The target is the hydrogenase maturation factor HypA from an unclassified member of the Mycoplasmatota.

Target sequence: MHELGLVIQIVRQVESYMVENNLSKVEKIVLQVGKLSEVYPKYLKDVYPIAVEGTKLQDTILEVEETAGIGKCESCGFVYDLTENNNVCPLCEENKFSIISGREFLIKELHAY

Starting binder, a 93-residue minibinder: KIIPLHQPFFDFYLDDDDFDENGPMPLYQSSEDPNDFSYKKIGTLKYDSDKKELYFESENGERKSISELSSRADQIVEDYLRIFKIEKKMANQ

Here is the predicted structure of the unmutated complex.
């Protein structure tokens, strides 16, 4: 389950940020996870409580914002949501595309004081 | 207050997908391109029971110390130990 390794990195980075910036509490971590990142928000949320137990983040809420996987048709240039269209251009029905966005996996923001 | 962050937040992560107390743990490294959020497997952490130490094995089978990979070697070892502890806790539930 590679999501545990990812969550541990999130915890490490947030704890380091708290120390470096003298934050007393992080209330929420907001992640941005693209549909094409191969990271699954459900699995992140499943392991998160165990990973933060006994840390400064044990009461911190993990929120995940999913972003769409967006592609550009290589035949006609139409920009479309890849997962909603099963990788097929809704305009010309070609199945060749380049990825424009949706591969990101990052901490978007912290809610802290 | 809301503190925006917009950076890849780690250079490496360990894959515990097939966790085995004595088995290897794949190591992934981030891209150097700030617009590329992908990770690539660069090898595997393994435990040498004779020397009682963790080491890195590249994809071509070359053995290296973890300190040769990164100045963050201590963090990589700490992450391995933390994953081990959490996986053991989950198995006992």
């Amino acid at each position: 389950m590679h999501e545990l390794g990812l969550v541990i990195q999130i915890v490490r980075q947030v704890e380091s940020y708290m120390v470096e910036n003298n934050l007393s509490k992080v209330e929420k971590i907001v992640l941005q996870v693209g549909k094409l990142s191969e990271v699954y928000p459900k699995y992140l949320k499943d392991v998160y409580p165990i990973a933060v137990e006994g840390t400064k983040l044990q009461d911190t809420i993990l929120e995940v914002e999913e972003t769409a996987g967006i592609g550009k048709c290589e035949s006609c240039g139409f920009v479309y949501d890849l997962t909603e269209n099963n990788n097929v251009c809704p305009l010309c029905e070609e199945n060749k595309f380049s990825i424009i966005s949706g591969r990101e996996f990052l901490i978007k923001e912290l809610h802290a004081y | 207050k809301i503190i925006p962050l917009h950076q890849p937040f780690f250079d490496f992560y360990l894959d515990d997908d097939d966790f085995d107390e004595n088995g290897p743990m794949p190591l992934y490294q981030s891209s150097e391109d700030p617009n590329d959020f992908s990770y690539k497997k660069i090898g595997t952490l393994k435990y040498d029971s004779d020397k009682k130490e963790l080491y890195f094995e590249s994809e071509n089978g070359e053995r290296k110390s973890i300190s040769e990979l990164s100045s963050r070697a201590d963090q990589i070892v700490e992450d391995y130990l933390r994953i081990f502890k959490i996986e053991k806790k989950m198995a006992n539930q």

Nobody has measured any of this: the structures, and the verdicts on binding, are all computed predictions, and whether any of these designs really binds is unknown.

### Mutant 1: D36N

This mutant changed one loop residue of the starting design, the first parent, from Asp36 to Asn. It came out ahead in the prediction, so D36N was carried forward. Asp36 had no lasting contact with the target, whereas Asn36 formed a hydrogen bond to the target's Arg103. Nearby, the binder's Pro34 gained a backbone hydrogen bond with Phe105 and a contact with Leu106, while Asp16 and Asp17 lost their backbone hydrogen bonds with Met1. A polar side chain suits an arginine, which may be part of the gain, but Asp is polar too, so the contacts explain it only partly.

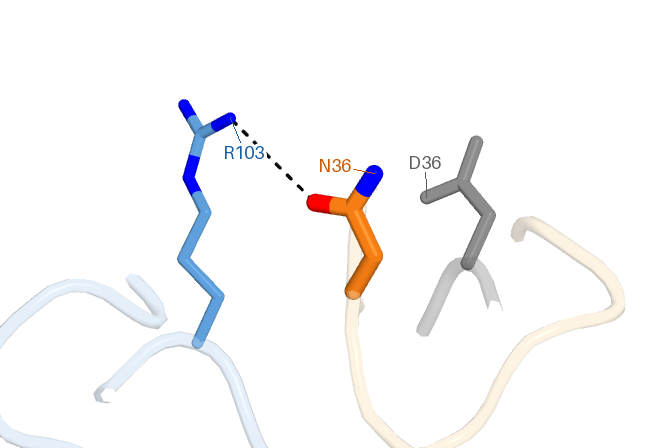
Close-up of D36N, with the old side chain in gray, the new one in orange and the target's Arg103 in blue. Only one of the repeated predictions is pictured each time, with dashes for its possible hydrogen bonds; the description keeps to bonds found in a majority of the models.

### Mutant 2: Q7M/Y13F

Here the binder's loop residue Gln7 became Met, and Tyr13, on its second strand, became Phe. Modelled binding went up, and both replacements joined the parent. Gln7 had offered only a backbone hydrogen bond with the target's Ile107. Met7 kept that bond and added side-chain contacts with Gln13, Tyr17 and Ile107. Phe13 still touched Leu6, exchanging Gln9 for His2. The likely reason is that a greasy side chain at position 7 fits beside Tyr17 and Ile107 better than an amide does, though the two replacements were not tested apart.

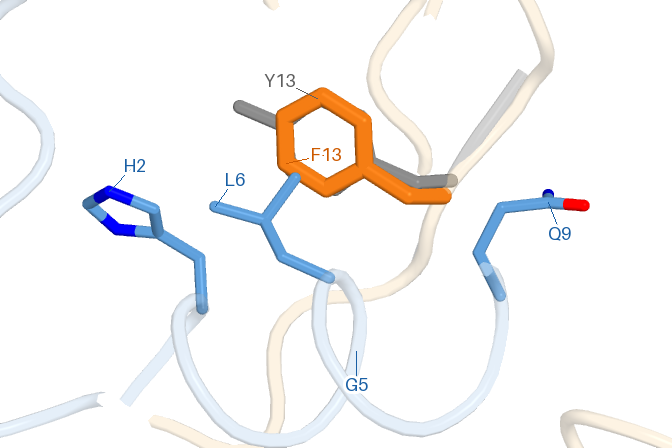
Close-up of Y13F, with the target's His2, Gly5, Leu6 and Gln9.

### Mutant 3: S30T

Ser30, on the binder's third strand, was replaced by Thr. The prediction put this mutant level with the parent, which stayed as it was. Neither side chain reached the target. Small shifts appeared elsewhere: Phe10 now touched Leu6 and Gln9, while Asp15 and Asp16 lost side-chain hydrogen bonds to the backbone of His2 and Met1. A small polar residue swapped for another, away from the interface, would be expected to matter little.

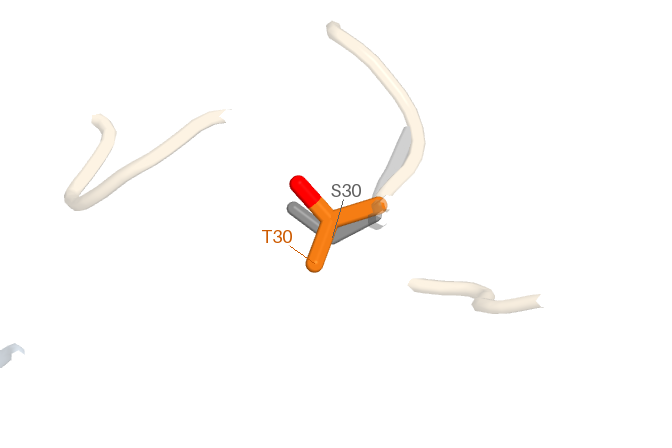
Close-up of S30T, with no target residue near enough to be drawn.

### Mutant 4: F10K/Q75E

Two replacements went in together: Phe10 to Lys in a loop, and Gln75 to Glu on the helix. Computed binding was essentially unchanged, and neither was kept. Phe10 had no lasting contact in the parent, while Lys10 lay against the target's Gln9 and Gln13 and made a backbone hydrogen bond to Gln9. Glu75 stayed beside Arg12, now with a salt bridge. Opposite charges attract, so the second change looks sensible, yet these extra contacts brought no predicted benefit.

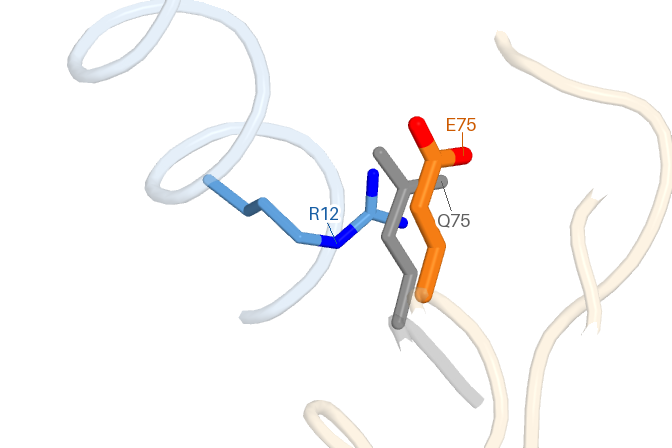
Close-up of Q75E, with the target's Arg12.

### Mutant 5: M7Y/F37D

This mutant replaced two loop residues, Met7 with Tyr and Phe37 with Asp. It was predicted to destabilize the complex by a large margin, so the parent stood. Met7 had been in firm contact with the target's Gln13, Tyr17 and Ile107; Tyr7 made only fleeting contacts and lost the backbone hydrogen bond with Ile107. Phe37 had touched Val39 and Phe105 and shared a backbone hydrogen bond with Arg103, and Asp37 kept little of that. Exchanging an aromatic ring for a charge beside Val39 and Phe105 probably hurt, but the pair cannot be separated.

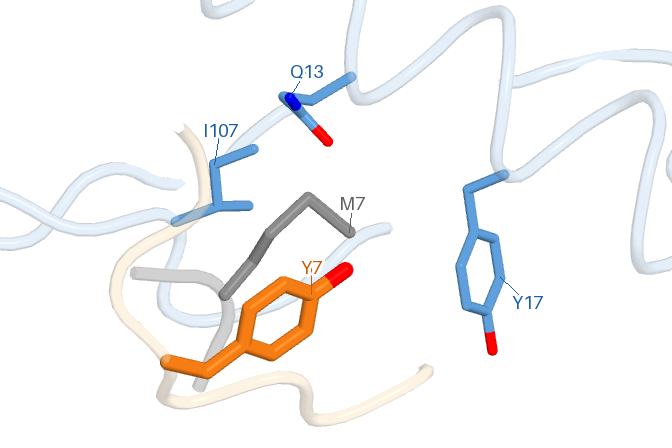
Close-up of M7Y, with the target's Gln13, Tyr17 and Ile107.

### Mutant 6: D79F

Asp79, on the binder's helix, was replaced by Phe, with nothing else altered. The modelled interaction got weaker, and the parent was retained. Asp79 had touched the target's Ile8 and held a salt bridge with Arg12. Phe79 kept Ile8 and added Gly5, but the salt bridge was gone, and neighboring Gln75 lost its contact with Arg12 as well. The simplest inference is that an uncharged ring could not make up for the acid that had paired with Arg12.

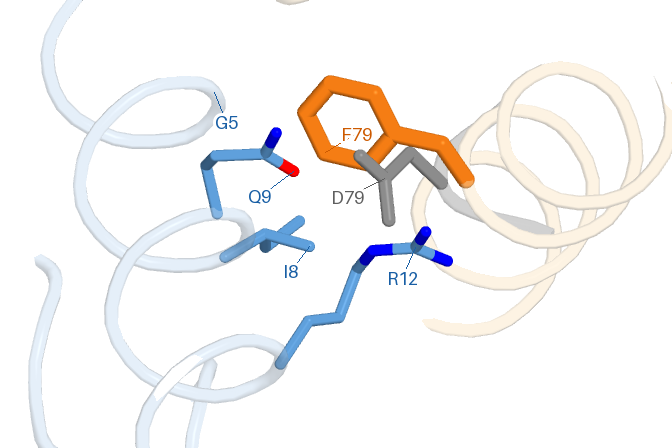
Close-up of D79F, with the target's Gly5, Ile8, Gln9 and Arg12.

### Mutant 7: H6R/F9I/F10K/Q75E

Four replacements were combined: His6 to Arg, Phe9 to Ile and Phe10 to Lys in the loop after the first strand, and Gln75 to Glu on the helix. The mutant scored above the parent in the prediction, and all four were carried forward. His6 had made only slight contact; Arg6 lay against the target's Leu106 and formed backbone hydrogen bonds with Ile107 and Lys108. Ile9 kept Ile10 and Phe105 but gave up Leu6 and Gln9. Lys10 touched Gln13 and made a backbone hydrogen bond to it. F10K/Q75E alone had changed nothing on this same parent, so the gain probably needed H6R, F9I or both.

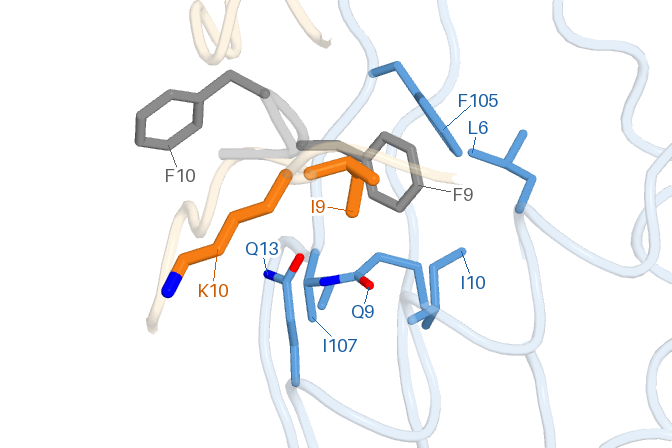
Close-up of F9I and F10K, with the target's Leu6, Gln9, Ile10, Gln13, Phe105 and Ile107.

### Mutant 8: K1R/E87D

Lys1, at the start of the first strand, became Arg, and Glu87, on the helix, became Asp. Both replacements preserve charge, yet the mutant landed behind the parent in the prediction and was dropped. Arg1 kept the backbone hydrogen bond with the target's Ala112, and residue 87 had the same faint contact with Leu4 before and after. The contacts do not explain the drop, nor do they show which replacement caused it.

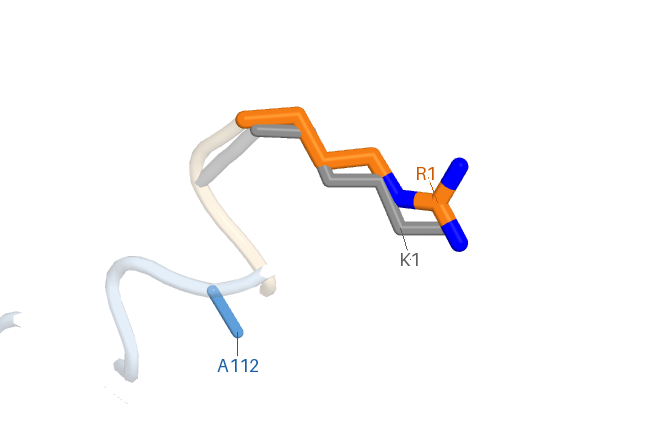
Close-up of K1R, with the target's Ala112.

### Mutant 9: S30T/S31N

Ser30 became Thr again, this time together with its loop neighbor Ser31 as Asn. The complex was predicted to be stabilized, and both replacements entered the parent. Neither position touched the target before or after; the one change recorded at the interface was Phe13 meeting Gly5. S30T alone had been neutral on an earlier parent, which hints that S31N or the pairing mattered, but the contacts give no clear reason.

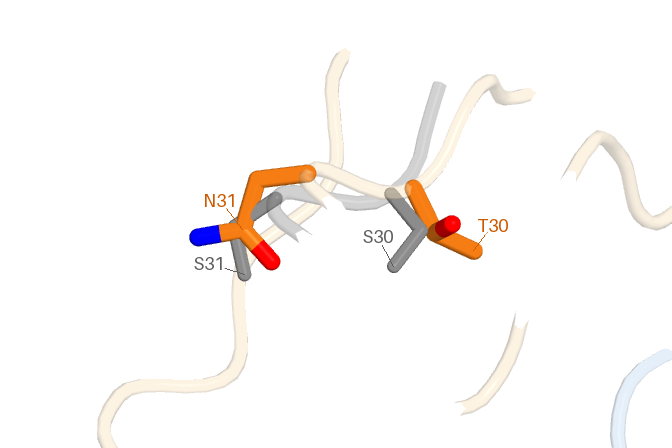
Close-up of S30T and S31N, with no target residue near enough to be drawn.

### Mutant 10: K41R/I66L

Lys41, on the fourth strand, became Arg, and Ile66, in a loop, became Leu. Predicted binding held steady, and the parent was left alone. Neither residue contacted the target in either form. Each replacement keeps the character of the original, a positive charge in one case and a greasy side chain in the other, which fits the flat result.

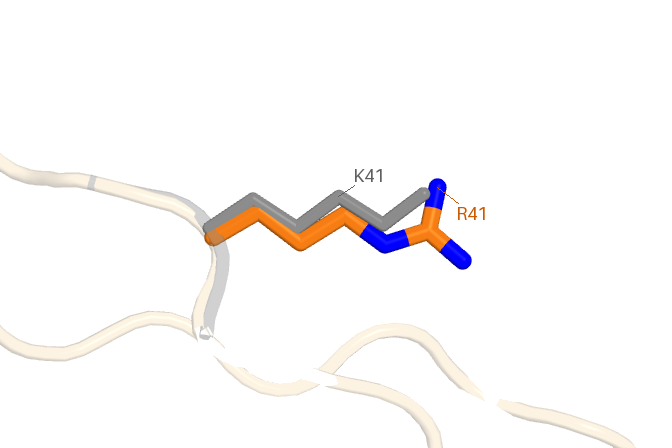
Close-up of K41R, with no target residue near enough to be drawn.

### Mutant 11: I3V/P8V/Y39E/E75M

Four positions changed at once: Ile3 to Val on the first strand, Pro8 to Val in the loop, Tyr39 to Glu on the fourth strand and Glu75 to Met on the helix. In the prediction the mutant fell far below the parent, which was kept. Val3 still reached the target's Tyr17 but lost Leu23, as a shorter side chain might. Val8 kept its backbone hydrogen bond to Gln13, and Glu39 kept its contact and hydrogen bond with His2. Met75 stayed against Arg12 without the acid's negative charge. These modest losses do not account for so large a drop, and no single replacement can be blamed.

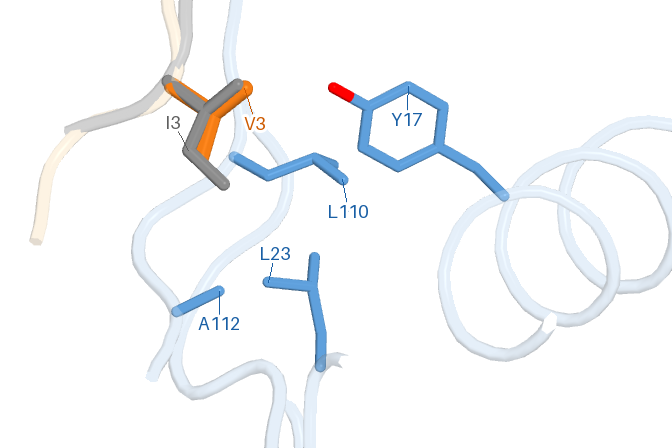
Close-up of I3V, with the target's Tyr17, Leu23, Leu110 and Ala112.

### Mutant 12: Y47F/I66L

Tyr47, on the fourth strand, became Phe, alongside Ile66 to Leu in its loop. The mutant matched the parent in the prediction, so nothing was carried over. Both positions were clear of the target throughout, and the only difference at the interface was Ile9 gaining Leu106. Losing one hydroxyl that touched nothing on the target would be expected to cost little there.

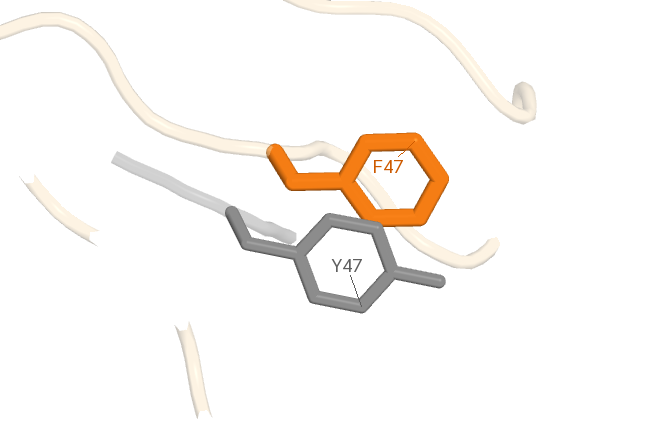
Close-up of Y47F, with no target residue near enough to be drawn.

### Mutant 13: F12L/D16V

Phe12, on the second strand, was replaced by Leu, and Asp16, in the loop that follows, by Val. No real difference in computed binding emerged, and the parent remained. Residue 12 only grazed the target's Gln9 in both forms. Asp16 had been lightly in touch with Met1, His2 and Leu4, and Val16 kept the first two. Asp15 gained Gly5 while Phe13 lost His2. With so little contact at stake, a neutral result is unsurprising.

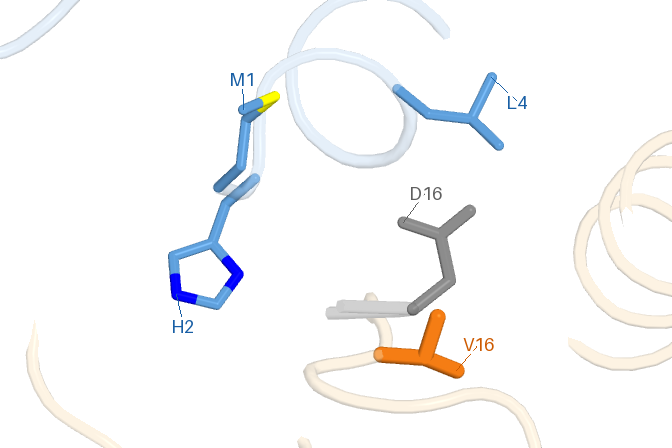
Close-up of D16V, with the target's Met1, His2 and Leu4.

### Mutant 14: P4S

Pro4, on the first strand, was replaced by Ser. The mutant scored about even with the parent in the prediction and was not adopted. Both side chains made only marginal contact with the target's Lys108 and Glu109. Elsewhere, Asp15 gained a hydrogen bond to His2, while the binder's Arg72 came close to Arg12, where like charges repel. A small side chain at the margin probably has little influence either way.

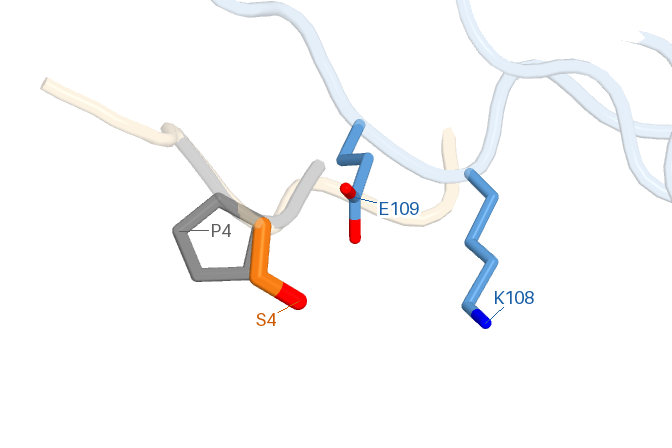
Close-up of P4S, with the target's Lys108 and Glu109.

### Mutant 15: S49A

Ser49, in a loop, was replaced by Ala. Modelled binding stayed put, and so did the parent. Neither side chain met the target and no other contact changed, so removing this hydroxyl took nothing from the interface.

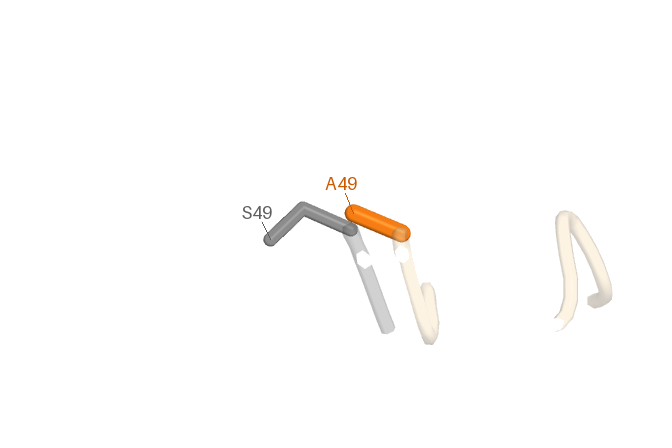
Close-up of S49A, with no target residue near enough to be drawn.

### Mutant 16: L5D/N36E

Leu5, in the loop after the first strand, became Asp, and Asn36 became Glu. The modelled interaction weakened, and the parent was kept. Leu5 had lain against the target's Tyr17 and Leu110 with a backbone hydrogen bond to Lys108; Asp5 lost that bond and left only slight contact. Glu36 did gain a salt bridge with Arg103. Putting a charge where a greasy side chain had met Tyr17 and Leu110 is the likelier cost, though the two were tried only together.

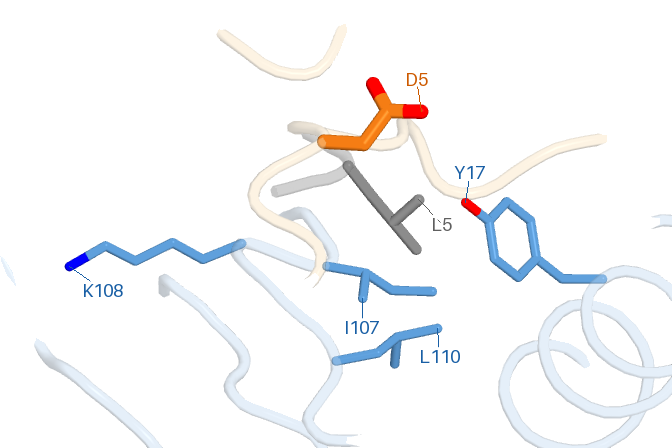
Close-up of L5D, with the target's Tyr17, Ile107, Lys108 and Leu110.

### Where the series ended

The best design was mutant 9, which carries D36N, Q7M, Y13F, H6R, F9I, F10K, Q75E, S30T and S31N. It was predicted to bind far better than the starting design.

Final sequence: KIIPLRMPIKDFFLDDDDFDENGPMPLYQTNEDPNNFSYKKIGTLKYDSDKKELYFESENGERKSISELSSRADEIVEDYLRIFKIEKKMANQ

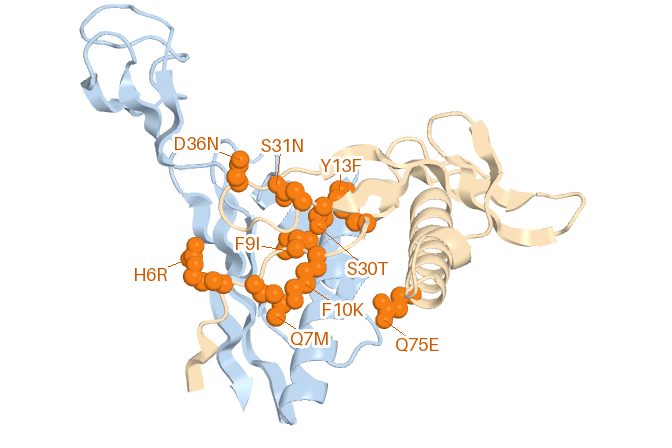
The whole final complex, with the target in pale blue, the binder in pale orange and the side chains that differ from the start as orange spheres.

### What this target wants from a binder

The predictions favor a binder whose first strand and following loop, residues 1 to 7, run along target residues 107 to 112 through backbone hydrogen bonds. Greasy side chains belong at positions 3, 5 and 7, facing Tyr17, Ile107 and Leu110. Ile, Leu and Met served there, and the mutants carrying Asp5 or Tyr7 lost ground, each with a second replacement that shares the doubt.

Arg12 on the target calls for acids on the binder's helix. Asp79 is the best-supported case, since D79F was tested alone and lost. Glu78 also pairs with Arg12 but was never varied, and Glu75 fits the pattern without a proven benefit of its own.

Around Arg103 and Phe105, the predictions favor Asn36 and an aromatic Phe37; an acid at either position appeared only in losing pairs. Phe13 suits the patch formed by His2, Gly5 and Leu6, and Lys10 is well tolerated near Gln13.

Positions 4, 12, 16, 41, 47, 49 and 66 accepted mild changes without predicted gain or loss, so they offer little leverage. Distance from the target is no guarantee of neutrality, however, as S30T/S31N showed. Above all, avoid charges in the greasy strip and the loss of acids facing Arg12, and test replacements singly where the cause matters.